A binder for this site on the YlxQ family RNA-binding protein from Alkalicoccus has to cover a nonpolar patch of leucine, alanine and phenylalanine while accommodating the charged side chains and exposed backbone around it. All structures and effects on binding described here are computed, not measured.

Target sequence: MNSKQKSLIGLMLRAGALIMGEELAVKAIQTKKAKAVIISKDASENTLKKISDKCNYYKVPLIQTGDRYEIGEALGKEARVVLALTDKGFAEAFMKHEVKSAE

Starting minibinder, 90 residues: MSRIIRQLDEIFERDLSGDEFHDAFYRIVARAGLLARSVEHYERGLLRLARRVLRRHGFDDEDAAEAFARSLYRLMYRMAERAARDGGSR

The two are predicted to dock like this:
């Protein structure tokens, strides 16, 4: 995760536009509240499969980035593995700053 | 710029956790006696605030500013409702 993305999720949390946790994120995906989902690179295989399958089915962008401690620190919280972004404009801003894998 | 918007701008500059930020935001709303029906009067001020805060973090994206302002509006509205209940329950 780059510094702009860390700043942005911190702002999203302050603005009440962020849902934290796997179970709540799945509900947000299924109800179309989630406009994008962030999952840490250190998520378990089971968590990644579950979230990825839901995102694919409901056509929600999935971004795998950072680790659970880096994400938690950016939010001023404990470790976090799964986040749902509930505002399209915030989600688009986050994805605009996503660093593509090295070619 | 209204006092409430200025006070919100100031707490965005502080190194606050999400919970500390929400507590400070609530205190600003409660101390002002802001009624939920009055939050619409701050709509343009919240948009200007959202732009300013995002620019400090390196974002010059109007769609993001509108999203941020919309989210702050909803949060301010809920805090005004909470303040009315808390004050009325005492």
């Amino acid at each position: 995760m780059n510094s702009k993305q860390k700043s942005l999720i911190g702002l999203m949390l302050r603005a009440g536009a962020l849902i934290m946790g796997e179970e709540l994120a799945v509900k947000a995906i299924q109800t179309k509240k989630a406009k994008a989902v962030i999952i840490s690179k250190d998520a378990s295989e089971n968590t990644l499969k579950k979230i990825s399958d839901k995102c694919n089915y409901y056509k929600v962008p999935l971004i795998q980035t950072g680790d659970r401690y880096e994400i938690g620190e950016a939010l001023g919280k404990e470790a976090r593995v799964v986040l749902a972004l509930t505002d399209k404009g915030f989600a688009e801003a986050f994805m605009k700053h996503e660093v593509k894998s090295a070619e | 710029m209204s006092r409430i918007i200025r006070q919100l701008d100031e707490i965005f500059e502080r190194d606050l956790s999400g919970d500390e930020f929400h507590d400070a935001f609530y205190r600003i709303v409660a101390r002002a006696g802001l009624l939920a029906r009055s939050v619409e009067h701050y709509e343009r001020g919240l948009l200007r605030l959202a732009r300013r805060v995002l620019r400090r973090h390196g974002f010059d994206d109007e769609d993001a500013a509108e999203a941020f302002a919309r989210s702050l509006y909803r949060l301010m509205y809920r805090m005004a409702e909470r303040a009315a209940r808390d004050g009325g329950s005492r």

Each mutant is made from the parent, meaning the best design so far, and is compared with it. Substitutions carry forward only when a mutant becomes the new parent.

E13A removes a glutamate in binder helix 1 that has no stable contact with the target. The substitution is predicted to be neutral. Alanine makes no contact either, which suggests that this side chain matters little to the interface.

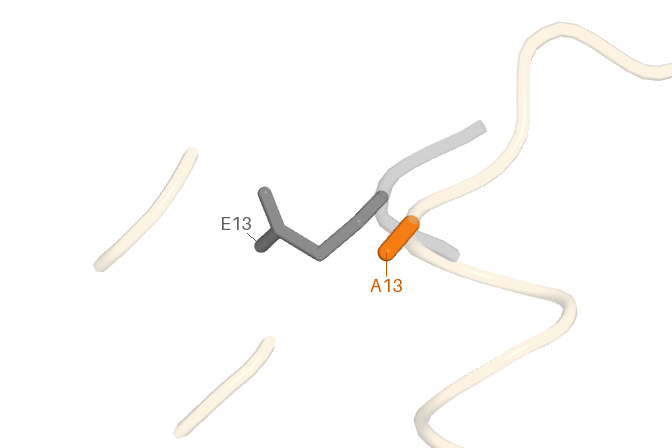
E13A, with no target residue near enough to draw; close-ups show the old side chain in gray, the new one in orange and target residues in blue. Each close-up shows one of several predicted models, with close polar atoms joined by dashes; only those that persist from model to model count as bonds in the text.

H57Y+R70E+R74M changes a helix 3 histidine that hydrogen-bonds to target S7 and lies against S7 and L11, along with two helix 4 arginines. Binder R70 forms a salt bridge with target D87, which R74 only grazes. The result is a large predicted loss, and the mutant cannot be placed reliably on the target. Repulsion between the new glutamate and target D87 is plausible, but the three effects cannot be separated.

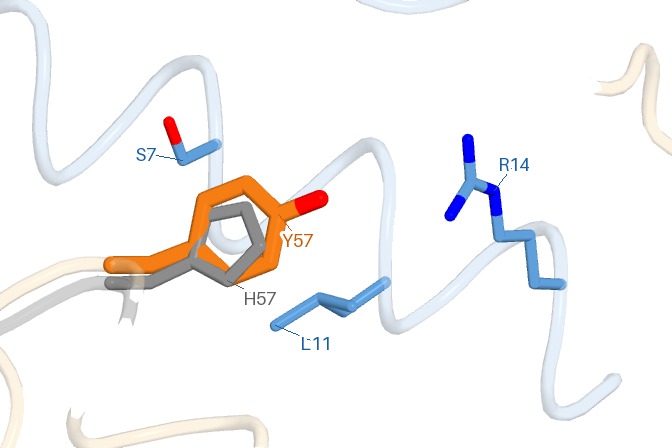
H57Y beside target S7, L11 and R14.

F21D puts a carboxylate in place of a helix 2 ring that rests on target R14. It is predicted to be deleterious. The aspartate makes no lasting contact, and although binder L16 and F25 now lean on target R14, binder H22 loses its hydrogen bonds to the backbone of target L13 and R14. The ring probably both covers the arginine and helps keep the adjacent histidine in position.

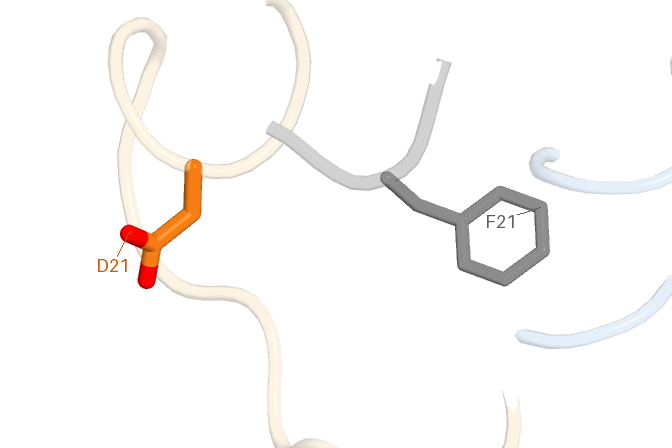
F21D, with the old binder overlaid on the new pose and no target residue near enough to draw.

L35R+S38A+A64L alters two binder residues with no regular target contact and a helix 4 alanine that just reaches target G89 and A93. This mutant scores far above the starting design and becomes the parent. Binder R35 and A38 remain out of contact, while L64 fits against target L8, F90 and A93. Binder F59 also picks up target S7, and binder V53 leaves target L11. The likeliest explanation is that leucine fills a nonpolar space that alanine leaves open, although A64L is not tested alone.

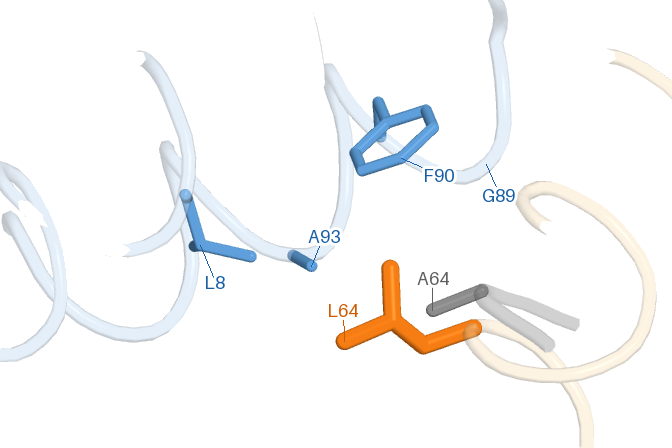
A64L among target L8, G89, F90 and A93.

In F12Y+H22W+L75V, the original phenylalanine in helix 1 touches target L11 and R14, and the leucine in helix 4 touches target A15. The histidine in helix 2 lies against target R14 and hydrogen-bonds to the backbone of L13 and R14. The combination is predicted to be harmful. Tyrosine trades packing for a hydrogen bond to the target R14 backbone, tryptophan covers target R14, A15 and G16 without hydrogen bonding, and valine hardly reaches A15. Any of these changes could contribute.

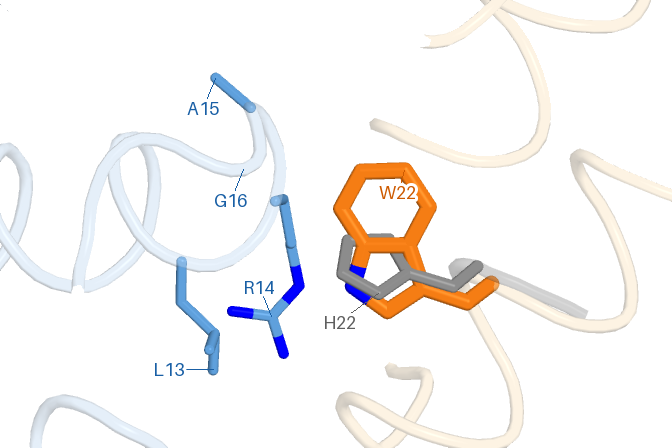
H22W beside target L13, R14, A15 and G16.

S71K lengthens a helix 4 serine that, in this parent, brushes target A15, A17, D87 and F90. The mutant scores level with the parent. Lysine lies along target A15, A17 and D87, but other contacts lapse, including that of binder L64 with target L8, so gains and losses may cancel.

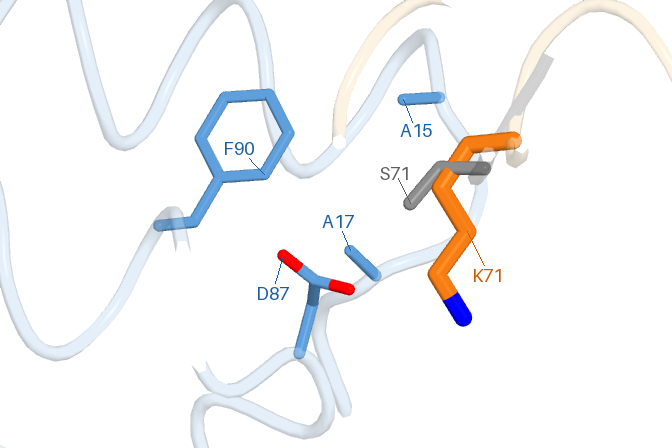
S71K with target A15, A17, D87 and F90.

F12L replaces the ring that contacts target L11 and R14 with a smaller aliphatic group. The outcome is a predicted loss. Binder L12 makes a backbone hydrogen bond to target R14 but does not reproduce the packing. Tyrosine also gives up that packing, so the position seems to suit the particular shape of an unsubstituted phenyl ring.

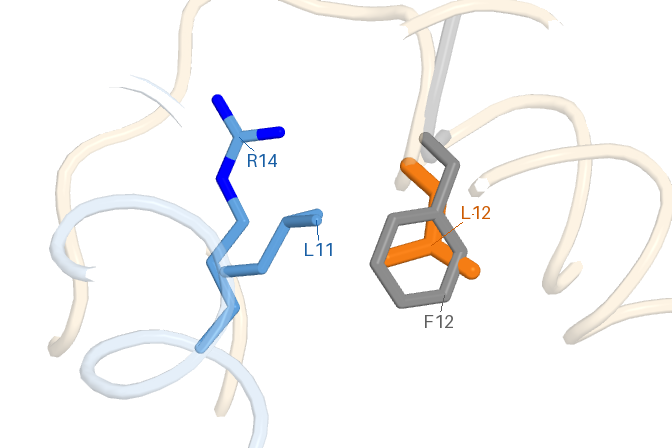
F12L next to target L11 and R14.

D15R+L54F+S71K changes a loop aspartate with no consistent contact, a helix 3 leucine at the edge of target L11, and the serine near target A15 and D87. Together they score below the parent. Binder R15 grazes target E73, F54 meets target L11 and F90, and K71 forms a salt bridge with target D87. Meanwhile binder F12 loses target L11, H22 its hydrogen bond to target L13, and L64 its contact with target L8. Since S71K alone is neutral, the cause probably involves the other substitutions, perhaps a bulky F54 displacing established contacts.

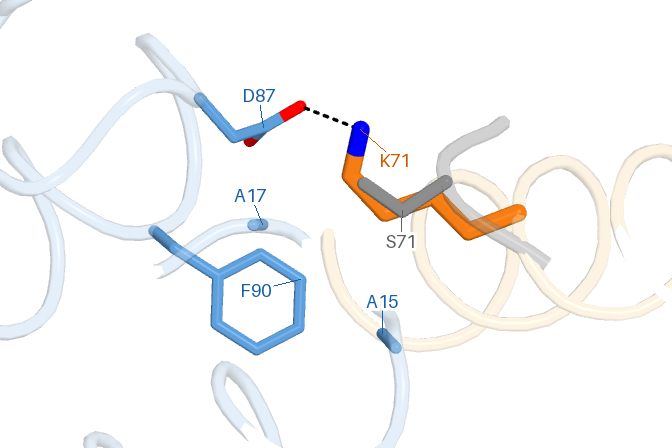
S71K in the triple mutant, with target A15, A17, D87 and F90.

H22F swaps the imidazole that bonds to the backbone of target L13 and R14 for a phenyl ring. This single substitution is predicted to be deleterious. Phenylalanine still rests on target R14, but the hydrogen bonds disappear while the other contacts hold. The polar ring nitrogens of histidine therefore appear to supply something that packing alone cannot.

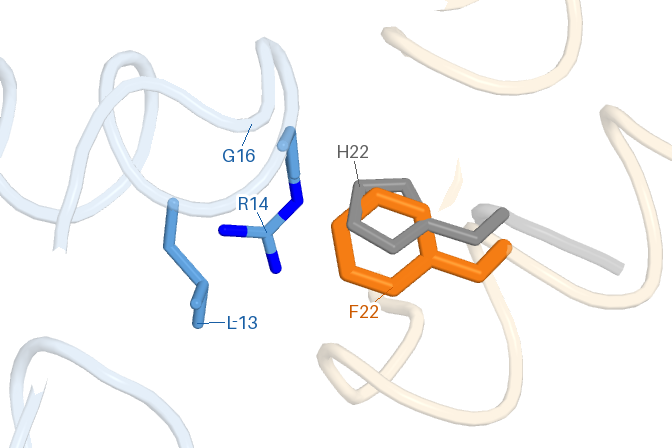
H22F near target L13, R14 and G16.

L54R+L64K+R74K replaces the leucine bordering target L11, the leucine seated on target L8, F90 and A93, and an arginine that in this parent pairs with target D87. By the score, the mutant is far inferior, and no dependable binding arrangement emerges. Burying positive charges against a nonpolar surface strips them of water without providing a partner, which is a likely cause, though no one substitution can be singled out.

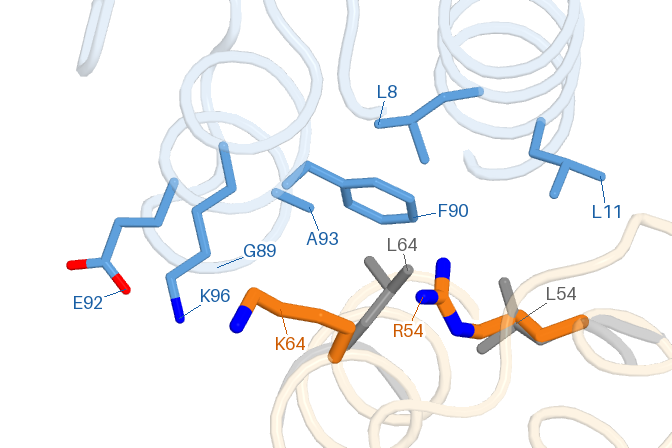
L64K and L54R with target residues including L8, L11, F90 and A93.

R70N removes the other helix 4 arginine that forms a salt bridge with target D87. The change is predicted to be harmless. Asparagine makes no persistent contact, but binder S71 gains a hydrogen bond to target D87. With binder R74 also on hand, that carboxylate seems to have enough partners.

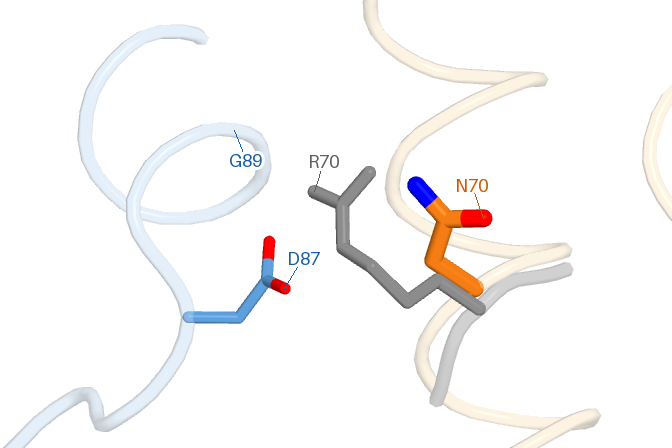
R70N near target D87 and G89.

F21L+H22V+L54M changes the neighboring helix 2 rings that engage target R14, plus the leucine that skims target L11. A large predicted loss follows. Binder L21 still touches target R14 and M54 reaches target L11 and F90, but V22 is out of contact and binder F12 loses its packing on target L11 and R14. Disruption of the whole cluster around the target arginine probably outweighs the added nonpolar contacts.

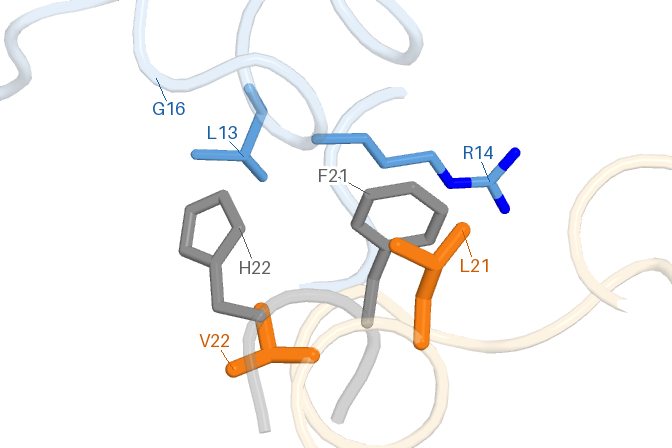
H22V and F21L with target L13, R14 and G16.

S2D adds a negative charge near the binder's N terminus, where serine has no steady partner on the target. The score is essentially unchanged. Aspartate finds no partner either, as expected for a position outside the interface.

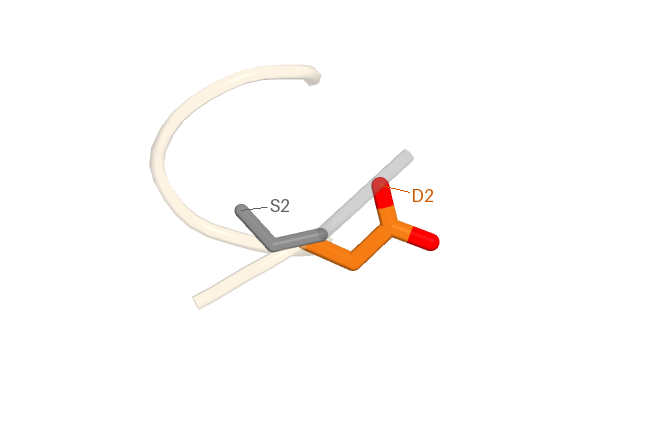
S2D, with no target residue near enough to draw.

A67D replaces a helix 4 methyl group that sits against target G89. The mutant is inferior by the score. Aspartate hydrogen-bonds to the target G89 backbone but also lies close to the negative charge of target D87. Binder D61 loses its salt bridge to target K96, and binder L64 slips off target L8. Repulsion and added bulk plausibly cost more than the hydrogen bond returns.

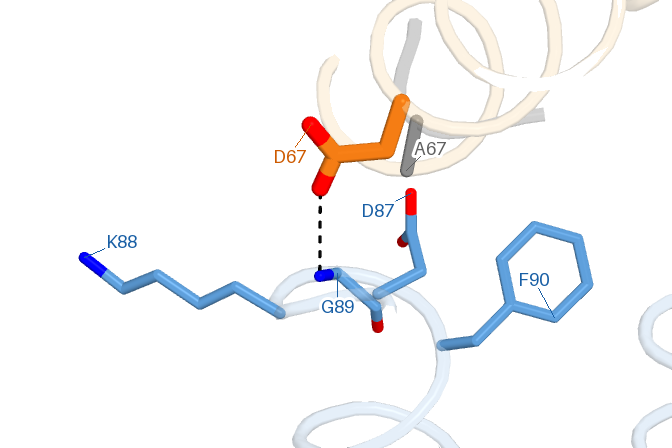
A67D against target D87, K88, G89 and F90.

F68M exchanges a helix 4 ring that contacts target L11, A15 and F90 for a flexible thioether chain. This is a predicted gain, and the mutant becomes the parent. Methionine keeps only the contact with target F90, and binder H57 no longer rests on target S7, so the contacts do not explain the improvement. A flexible chain may simply fit with less strain.

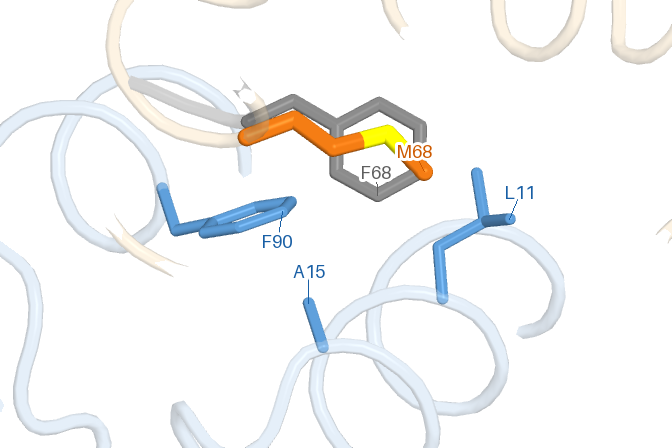
F68M with target L11, A15 and F90.

M68V puts a short, branched side chain in place of that methionine on target F90. It scores far below the parent. Valine still touches target F90, and binder A67 now does too, so again the contacts offer no explanation. Valine has less reach than either methionine or phenylalanine and is less favorable in a helix, and either property could matter.

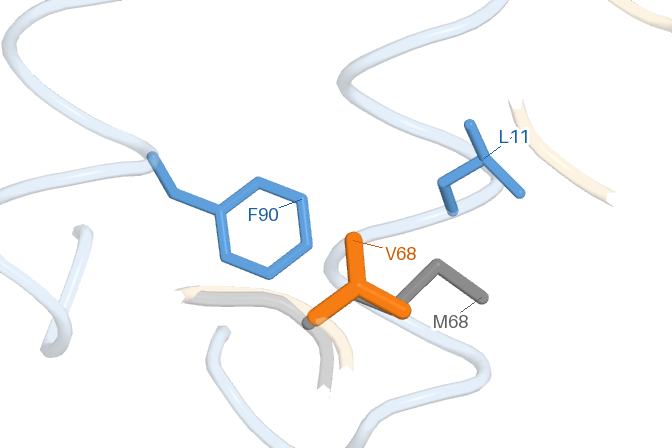
M68V beside target L11 and F90.

R3E+H22Y+R44P changes two binder arginines that make no sustained target contact and the histidine bonded to the backbone of target L13 and R14. The set is predicted to be harmful. Tyrosine keeps the hydrogen bond to target L13 and the packing on R14, but not the bond to the R14 backbone. Binder E3 and P44 stay out of contact. The missing bond may contribute, as may distortion of helix 3 by proline.

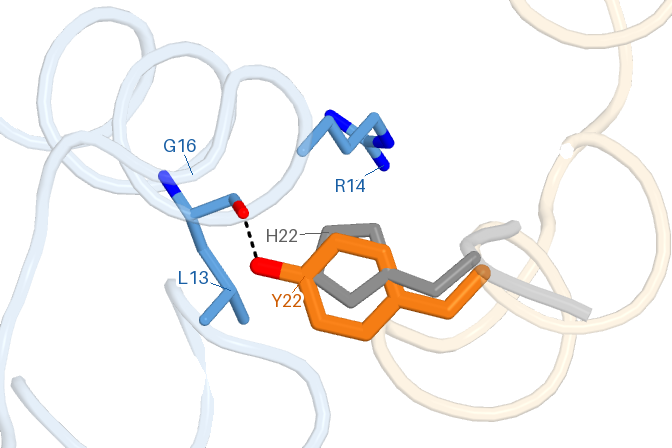
H22Y near target L13, R14 and G16.

D19F replaces a helix 2 aspartate that forms a salt bridge with target K77. The predicted effect is neutral, and the parent stays. Phenylalanine makes no stable contact, suggesting that the lost ion pair contributes little, as is common where water competes for charges.

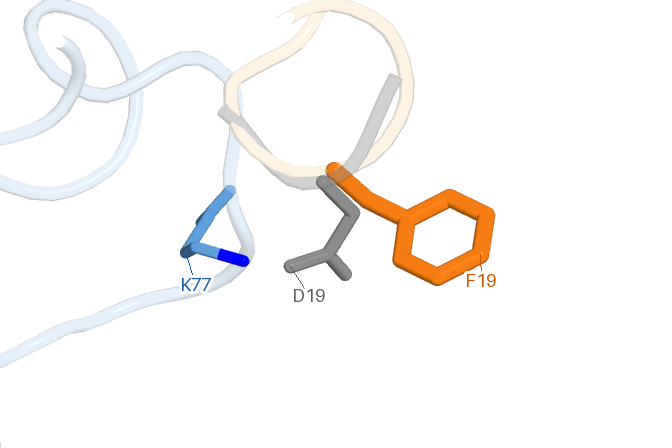
D19F near target K77.

The best design overall is L35R+S38A+A64L+F68M, which scores far above the starting design and has a confidently predicted interface.

Final sequence: MSRIIRQLDEIFERDLSGDEFHDAFYRIVARAGLRARAVEHYERGLLRLARRVLRRHGFDDEDLAEAMARSLYRLMYRMAERAARDGGSR

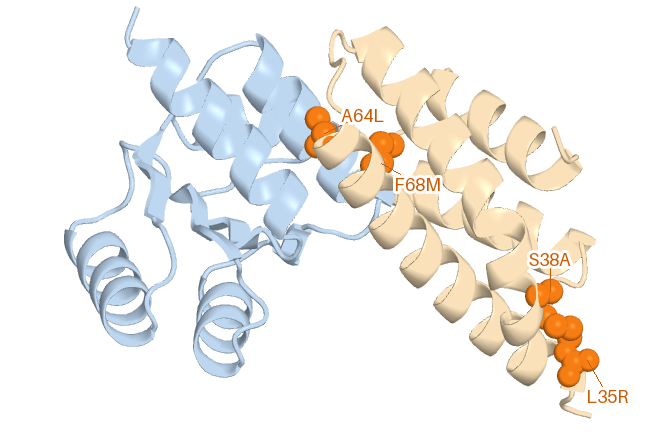
The final complex, with the target in pale blue, the binder in pale orange and side chains that differ from the start as orange spheres.

The predictions favor a binder that engages two regions of this target. Around target R14, they favor phenylalanines at binder positions 12 and 21 to cover the side chain, and histidine at 22 to hydrogen-bond to the backbone of target L13 and R14. Every mutant lacking that histidine scores lower, although only H22F isolates the effect. On the nonpolar surface of target L8, F90 and A93, they favor methionine at binder position 68 and probably leucine at 64, with a small alanine at 67 facing target G89.

The salt bridges from binder D19 and R70 can each be given up at little predicted cost, and additional contacts do not by themselves improve predicted binding. The changes to avoid are loss of the rings around target R14, an acid at binder position 67 beside target D87, valine at binder position 68 and, on the evidence of a combined mutant, positive charges at binder positions 54 and 64.